Minibinder variants against the acetylase RimI

The surface in question on ribosomal protein S18 acetylase RimI, from Micromonosporaceae, spans several strands, their adjoining loops and a helical flank. It mixes aromatic rings and small nonpolar side chains with polar and charged groups.

Target sequence: MVDVRLEPMTEDEYKPWREAVEVQYAESIAASGRSAEDAARQSAEAYAQLLPDESATPGHHFWYAYDSDRQDGDRQESDRQDGDGRDGDGQEGDRQDRDDHRGGDRRVGFLWVKVTDNAAFIYNIAVEPDVRRSGYGRAIMLAAERWCRDNALTRIGLHVFAHNTGARALYEQLGFLETGRNLAKNL

Starting binder, 68 residues: MSELLEELKERLREKFKGHENTFFGRNMYFEALSRVDKASEDSKDREEFKRAFEELMAKLEERLKKLQ

This is the structural model for those sequences.
């Protein structure tokens, strides 16, 4: 079972992430029939209204998730089976210095939560495309729950579309209860 | 209390009509539904629940104006 560590985004990390999700949202608007120009404008306006102080907007929290493989570093057998065989993974500094790594740990996804009162709501959760189906979605959700408990939050919720059967199955296994299209768990 | 909960959820749905097709409108709506559920669980009687809902609704109306 994989494990992840949530690290708050730095401002230098937040800025390119913020630009990317704004572009992604504009693309989804355009796919629904809007011109690219209208979609870009609508997306920019929506993000400006939701996040007026960007990463410092009250109640909003942004993390990158990193593979925390100290325990699952015993899965380093697959890295070693990928042909290195050297004393672990200390051979290239670029693995530790790449934009998608922190302290030698690989970035595997992100998490965006909004907190209001004693409850958290997941606005977005993602696993990087090249590491999907490796258990990181579950690991990020468990890390989110742990963070909520550590901050005395009593509820965590999210929305999942009905057609996303894989995600719904995961959330049921984690103890979430469907309230129609919303999911929540008392902690 | 469950009849009141369904009534208040219907009011919420009507308030978000026209907003549910955008990422942010959907997120605000589903967050609000979750908060209504929690308010129902936390309130000791119908009057306290209604008061909590009206406070939530007032804040949502303010935010919805900013989305338009």
């Amino acid at each position: 079972m994989v494990d992840v560590r949530l690290e708050p985004m730095t401002e230098d990390e937040y800025k390119p992430w913020r630009e990317a999700v704004e572009v992604q949202y504009a693309e989804s608007i355009a796919a629904s029939g809007r011109s690219a120009e209208d979609a870009a404008r609508q997306s920019a306006e929506a993000y400006a209204q939701l996040l007026p102080d960007e990463s410092a907007t009250p109640g909003h929290h942004f993390w990158y998730a990193y593979d925390s493989d100290r325990q699952d570093g015993d899965r380093q057998e697959s890295d070693r089976q990928d042909g290195d065989g050297r004393d672990g993974d200390g051979q290239e500094g670029d693995r530790q210095d790449r934009d998608d790594h922190r302290g030698g740990d690989r970035r595997v996804g992100f998490l965006w939560v909004k907190v209001t009162d004693n409850a958290a709501f997941i606005y977005n959760i993602a696993v990087e495309p090249d590491v999907r189906r490796s258990g990181y979605g579950r690991a990020i959700m468990l890390a989110a729950e742990r963070w909520c408990r550590d901050n005395a939050l009593t509820r965590i919720g999210l929305h999942v579309f009905a057609h996303n059967t894989g995600a719904r199955a995961l959330y049921e296994q984690l103890g979430f209860l469907e309230t129609g299209r919303n999911l929540a768990k008392n902690l | 209390m469950s009849e009141l909960l369904e009534e208040l959820k219907e009011r919420l749905r009507e308030k978000f009509k026209g907003h549910e097709n955008t990422f942010f409108g959907r997120n605000m709506y589903f967050e609000a539904l979750s908060r209504v559920d929690k308010a129902s669980e936390d309130s000791k009687d119908r009057e306290e629940f209604k008061r909590a809902f009206e406070e939530l609704m007032a804040k949502l109306e303010e935010r919805l104006k900013k989305l338009q």

Every structure and outcome here is a computed view of the interface, and none is a lab measurement. Each variant is made from the baseline, the best design so far, and compared with it. The starting binder cannot be placed reliably on the target.

1. F to M at position 30 and E to P at position 31 are evaluated together, and the predicted effect on binding is unfavorable. Neither design docks convincingly, so contacts cannot explain the result. Both swaps lie in the binder's second helix, which proline may disrupt.

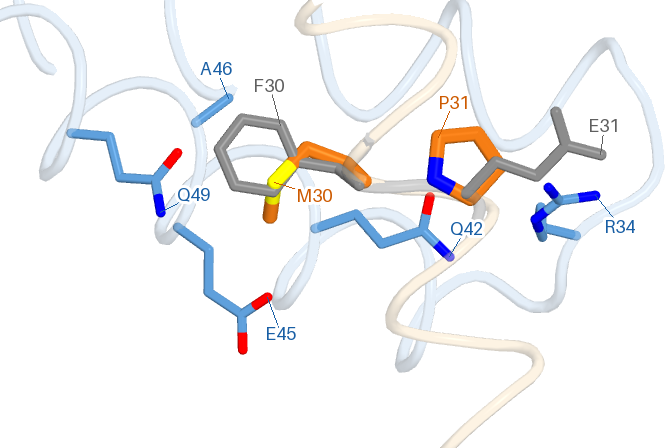
F to M at position 30 and E to P at position 31, with the old binder laid onto the new pose, old side chains in gray, new ones in orange and target R34, Q42, E45, A46 and Q49 in blue. Only one of the repeated predictions is pictured each time, with dashes for its possible hydrogen bonds; the text goes by what most predictions agree on, which may be fewer bonds.

2. S to M at position 34 appears, in the model, to boost binding. The binder now takes a defined position, with M34 on its second helix resting against target A119, A120, F121 and R155. A long nonpolar side chain probably covers this patch as serine cannot. This variant becomes the baseline.

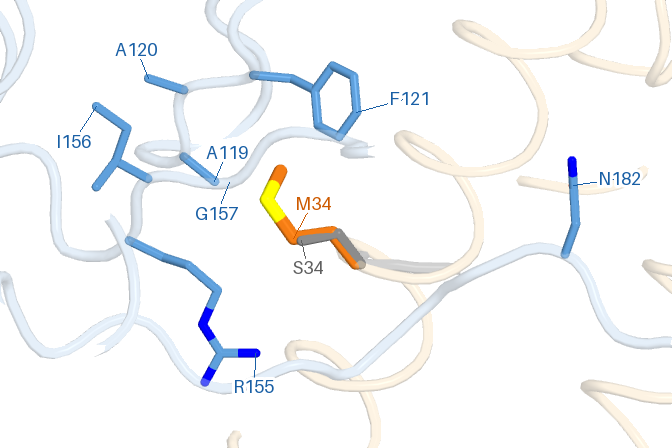
S to M at position 34, with target A119, A120, F121 and R155.

3. Introduce R to K at position 63, in the third helix, and the prediction shows no real shift in binding. Either side chain puts a positive charge near target K114, so any repulsion presumably persists. Binder K66 loses its packing against target Q49 at little apparent cost. The baseline stands.

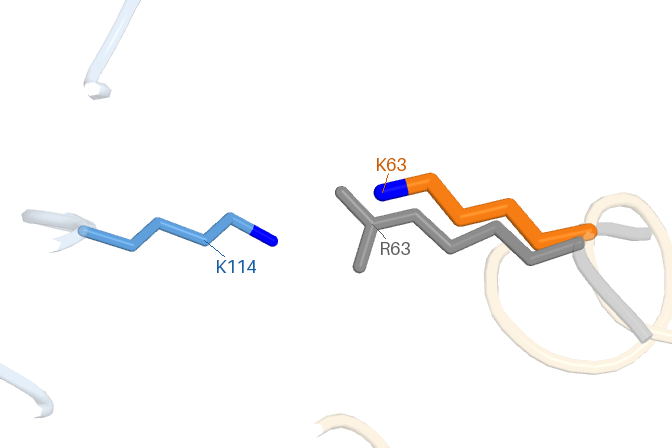
R to K at position 63, with target K114.

4. The binder is changed by F to Y at position 30 and K to V at position 38. What follows is a predicted enhancement of binding. Y30 keeps target F121, H159 and N182, gives up G180 and R181, and adds a hydrogen bond from its own backbone to N182. V38 leaves target A119 but stays against R155, where removing a positive charge may help. Neither swap can be credited alone, and both carry forward.

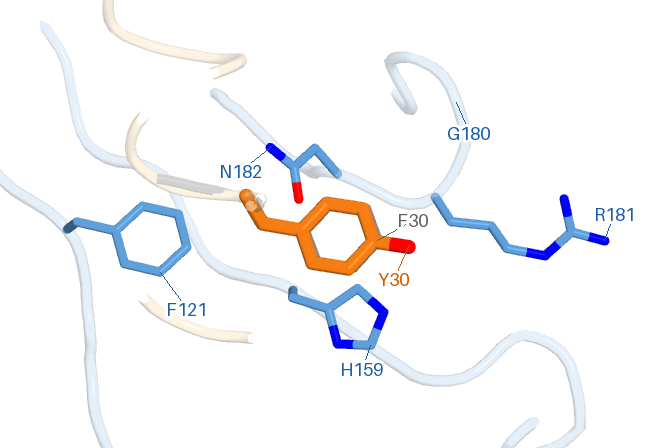
F to Y at position 30, with target F121, H159, G180, R181 and N182.

5. Within the binder, Y to T at position 30 decreases predicted affinity. Threonine still meets target F121 and H159, and hydrogen-bonds to the latter, but loses N182. Small contact gains elsewhere do not compensate, which suggests that a ring covers this patch better than a short, branched side chain. Y30 stays.

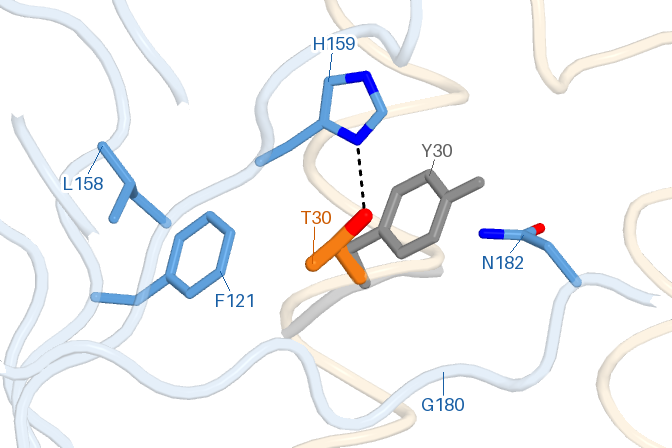
Y to T at position 30, with target F121, H159 and N182.

6. Following F to D at position 24, R to K at position 35, V to M at position 38 and E to F at position 41, computed affinity falls sharply. No dependable placement remains, and the variant is dropped. In the baseline, binder F24 sits among target Y25, A46, Y47 and L50, R35 hydrogen-bonds to target T116 and A119, and V38 and E41 meet target R155. A charge in that nonpolar patch and loss of the E41 salt bridge are both plausible causes.

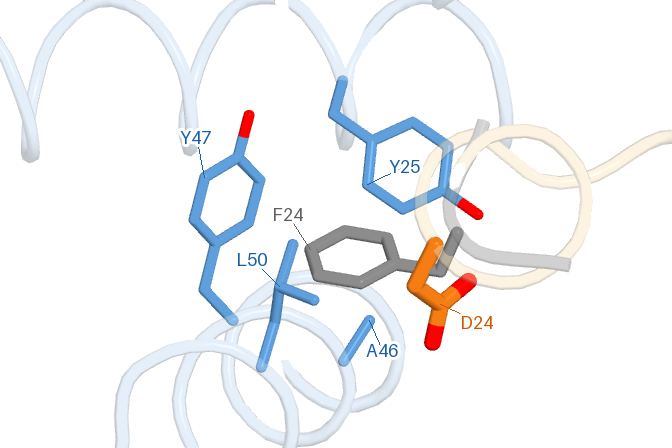
F to D at position 24, with target Y25, A46, Y47 and L50.

7. F to I at position 24 is evaluated alone, and the predicted effect is favorable. Isoleucine touches the same target residues, Y25, A46, Y47 and L50. Nearby, binder T22 gains packing and a hydrogen bond with target Y25, and binder N27 bonds to the backbone of target Y123, though binder K66 loses a bond to target Q49. The smaller hydrophobe may let the second helix settle closer. I24 joins the baseline.

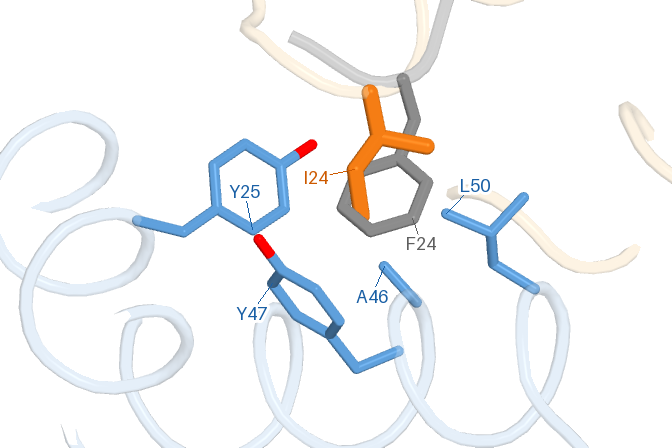
F to I at position 24, with target Y25, A46, Y47 and L50.

8. Y to M at position 30, E to Y at position 31, R to Q at position 35 and E to N at position 41 appear to compromise modelled binding severely. The binder no longer docks reliably. Gone are the ring against target F121 and H159 and both acids, E31 paired with target K114 and E41 with target R155. Charge pairing probably matters, though the swaps cannot be separated. None is kept.

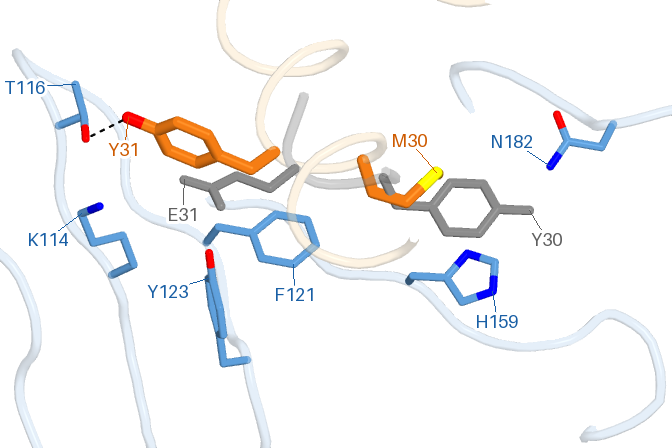
Y to M at position 30 and E to Y at position 31, with target K114, F121, Y123 and H159.

9. Introduce F to Q at position 23 and R to K at position 63, and the result is a steep decline in predicted binding. F23 lies against target Y25, W112 and N124, whereas glutamine keeps only Y25. Binder position 63 loses target Q49, and binder R26 loses target H159. Since the lysine swap is neutral in variant 3, the missing ring is the likelier cause. The baseline holds.

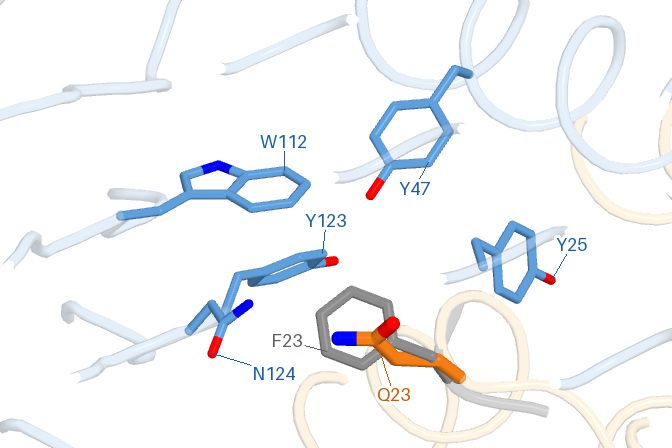
F to Q at position 23, with target Y25, W112 and N124.

10. The binder takes L to S at position 5, D to N at position 42, R to K at position 63 and L to M at position 67. Predicted binding is enhanced. N42 gains a hydrogen bond to target N118, and M67 reaches target Q49 as well as A46. K63 only grazes target Q49, and S5, in the first helix, has no lasting contact. The new contacts may explain the gain, but no swap is isolated. All four enter the baseline.

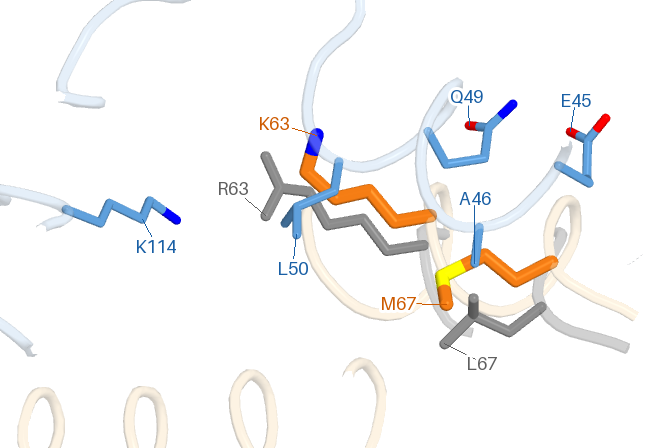
L to M at position 67 and R to K at position 63, with target A46, Q49 and K114.

11. Together, F to G at position 23, R to V at position 26, M to L at position 34 and R to Q at position 35 greatly decrease predicted affinity. The last three keep their partners, although binder V38 slips off target R155. Glycine loses target W112 and N124 and hardly reaches Y25, again pointing to the ring at position 23. The variant is set aside.

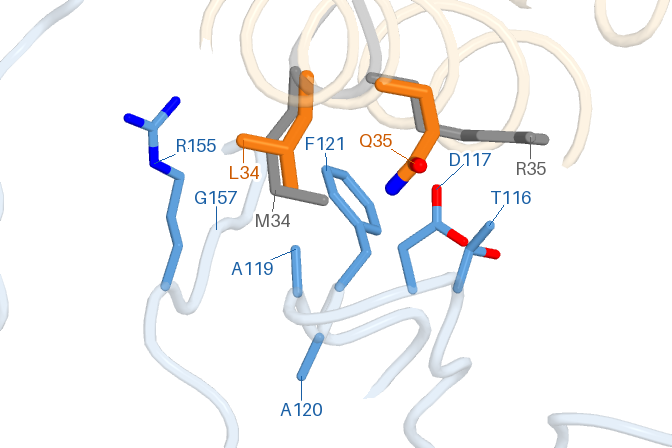
M to L at position 34 and R to Q at position 35, with target T116, A119, F121 and R155.

12. Following R to A at position 26, computed affinity is roughly maintained. Arginine lies across target H159 and F161, while alanine just brushes H159, so that packing seems dispensable. Binder F23 also loses target W112, and binder K63 gains a hydrogen bond to the backbone of target Q49. The baseline keeps R26.

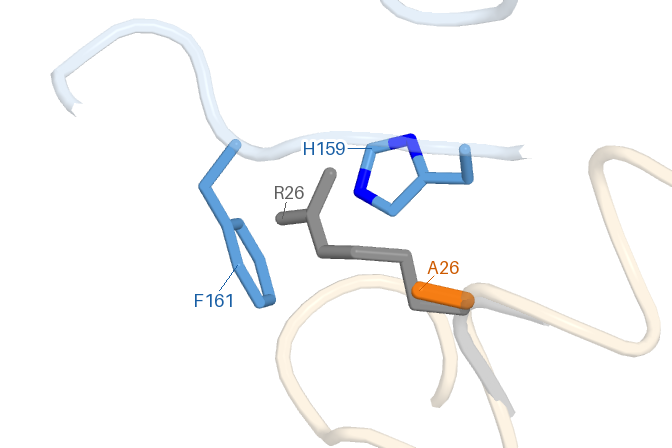
R to A at position 26, with target H159 and F161.

13. F to Y at position 23, N to Q at position 27, R to K at position 35 and M to K at position 67 are evaluated, and the prediction is strongly unfavorable. Y23 and Q27 add hydrogen bonds along target I122 to N124. However, Y23 loses target W112, K35 sits near the like charge of target K114, and K67 abandons target A46 and Q49. The extra bonds apparently cannot offset these costs, and the baseline stands.

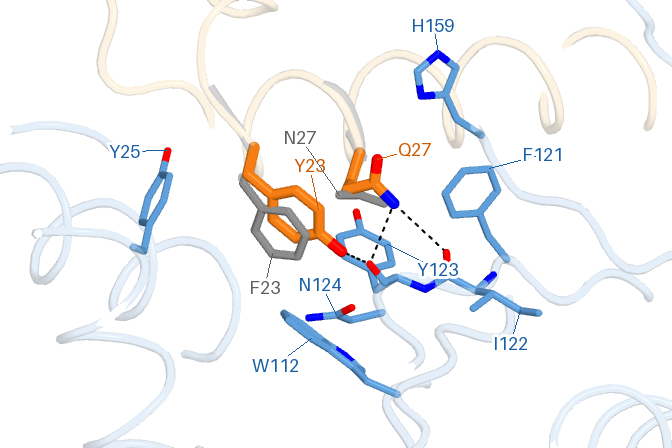
F to Y at position 23 and N to Q at position 27, with target W112, I122, Y123 and N124.

14. M to L at position 34 appears neutral in the model. Leucine keeps target F121 and R155 but not A119, while binder E31 and V38 lose packing on target K114 and R155, respectively. Another sizeable hydrophobe seems to serve about as well here. M34 stays.

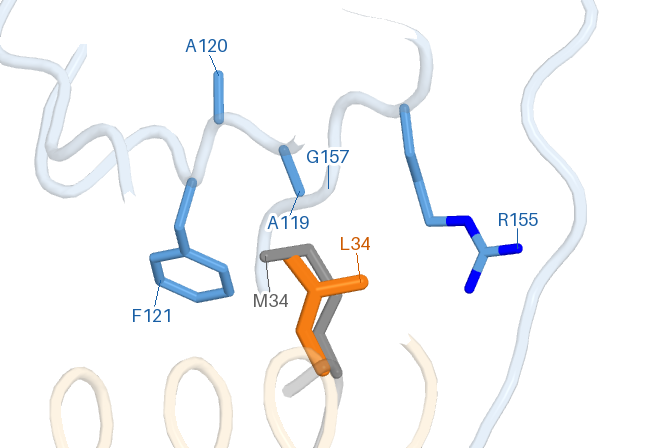
M to L at position 34, with target A119, F121 and R155.

15. Introduce R to Q at position 35 and predicted binding hardly shifts. Both side chains rest on target T116, so the charge seems unnecessary, and binder V38 again leaves target R155 with little effect. With variant 14, this suggests that the drop in variant 11 comes from position 23 or 26, or from the combination. R35 is retained.

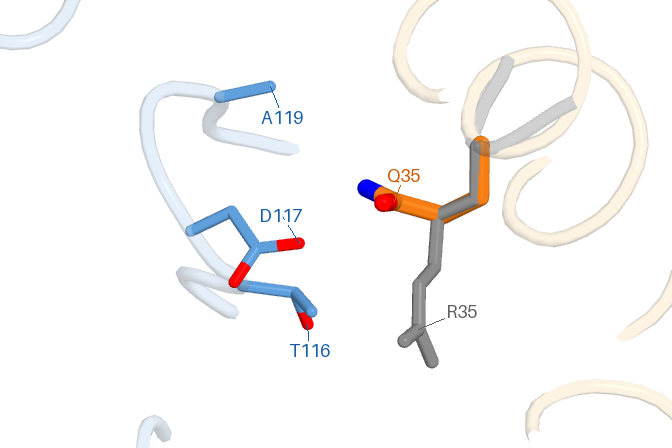
R to Q at position 35, with target T116, D117 and A119.

16. The binder is changed by T to Y at position 22, F to L at position 23, R to Y at position 26 and N to E at position 27. A large predicted impairment follows. In the loop before the second helix, Y22 trades target Y25 for target R34 and Q42, while L23 keeps target Y25 but loses W112 and N124. Binder positions 26 and 27 keep their partners, so the first two swaps are the likelier causes. Nothing carries forward.

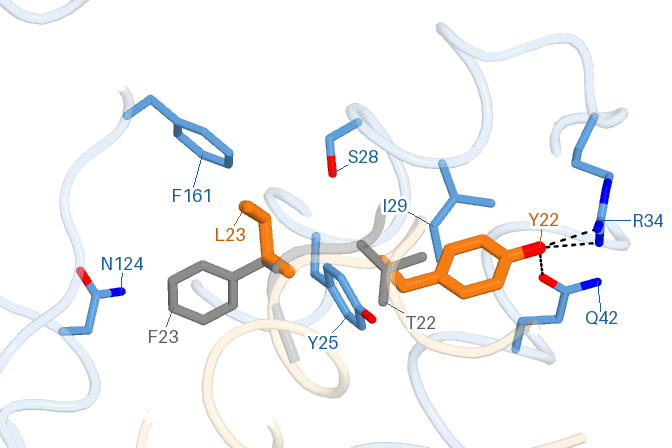
T to Y at position 22 and F to L at position 23, with target Y25, R34, Q42 and N124.

17. Combined, I to T at position 24, Y to F at position 30, N to R at position 42 and K to S at position 63 sharply decrease expected affinity. T24 hydrogen-bonds to the backbone of target A46 but loses Y25 and Y47, and binder T22 and F23 lose target Y25 and N124, respectively. F30 keeps its partners, R42 pairs with target D117, and S63 makes no stable contact. A polar residue in the nonpolar patch may be the main cost. The baseline is unchanged.

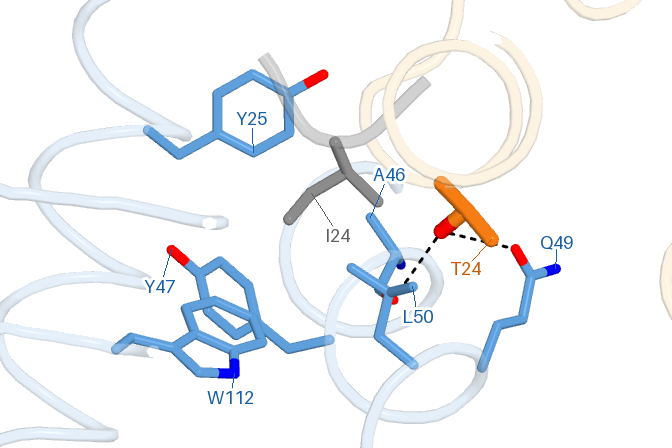
I to T at position 24, with target Y25, A46, Y47 and L50.

18. Following M to S at position 67, predicted affinity decreases. Serine gives up the packing against target A46 and Q49, probably because it is too short. A new hydrogen bond from binder K63 to the backbone of target Q49 does not make up for it. M67 stays.

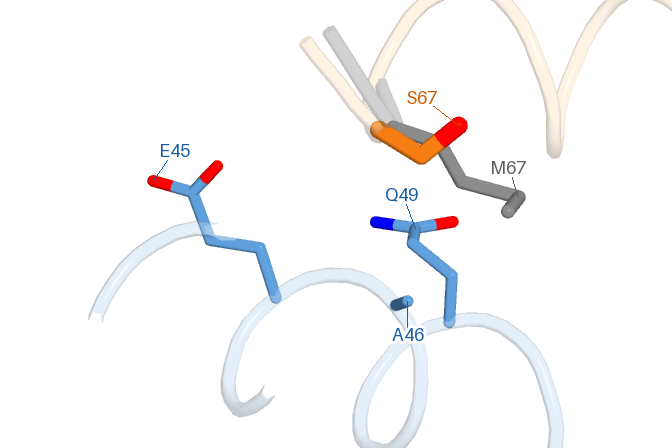
M to S at position 67, with target E45, A46 and Q49.

The best design is variant 10, which also carries the swaps from variants 2, 4 and 7. It is predicted to bind far better than the start, through a confidently modelled interface.

Final sequence: MSELSEELKERLREKFKGHENTFIGRNMYYEALMRVDVASENSKDREEFKRAFEELMAKLEEKLKKMQ

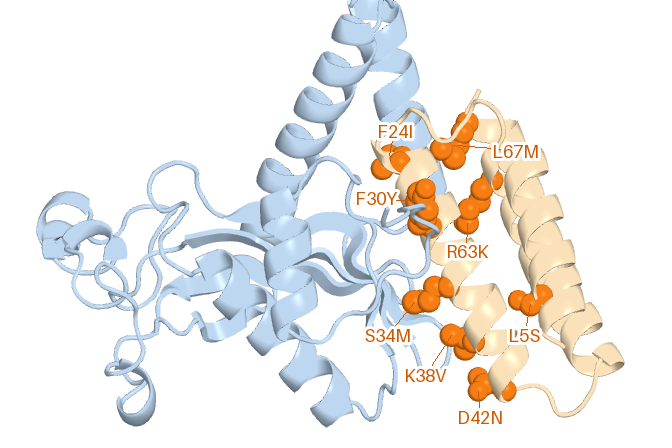
The whole final complex, with the target in pale blue, the binder in pale orange and side chains that differ from the start as orange spheres.

The predictions favor a binder that lays nonpolar side chains along its second helix. They prefer phenylalanine at position 23 against target Y25, W112 and N124, and isoleucine at 24 among target Y25, A46, Y47 and L50. Further along, they favor an aromatic ring at 30 over target F121 and H159, and methionine or leucine at 34 against target F121 and R155. On the third helix, a long nonpolar residue at 67 covers target A46 and Q49.

Around this core, the favored design pairs binder E31 with target K114 and binder E41 with target R155, and hydrogen-bonds binder T22 and N42 to target Y25 and N118, though the evidence for these comes only from combined swaps. Binder position 26 tolerates alanine, 35 glutamine, and 63 either arginine or lysine. The predictions disfavor short polar residues at 30 and 67 and, less directly, replacing F23, putting a polar or charged residue at 24, removing the two acids or placing proline in the second helix. Added hydrogen bonds do not appear to repay lost nonpolar packing.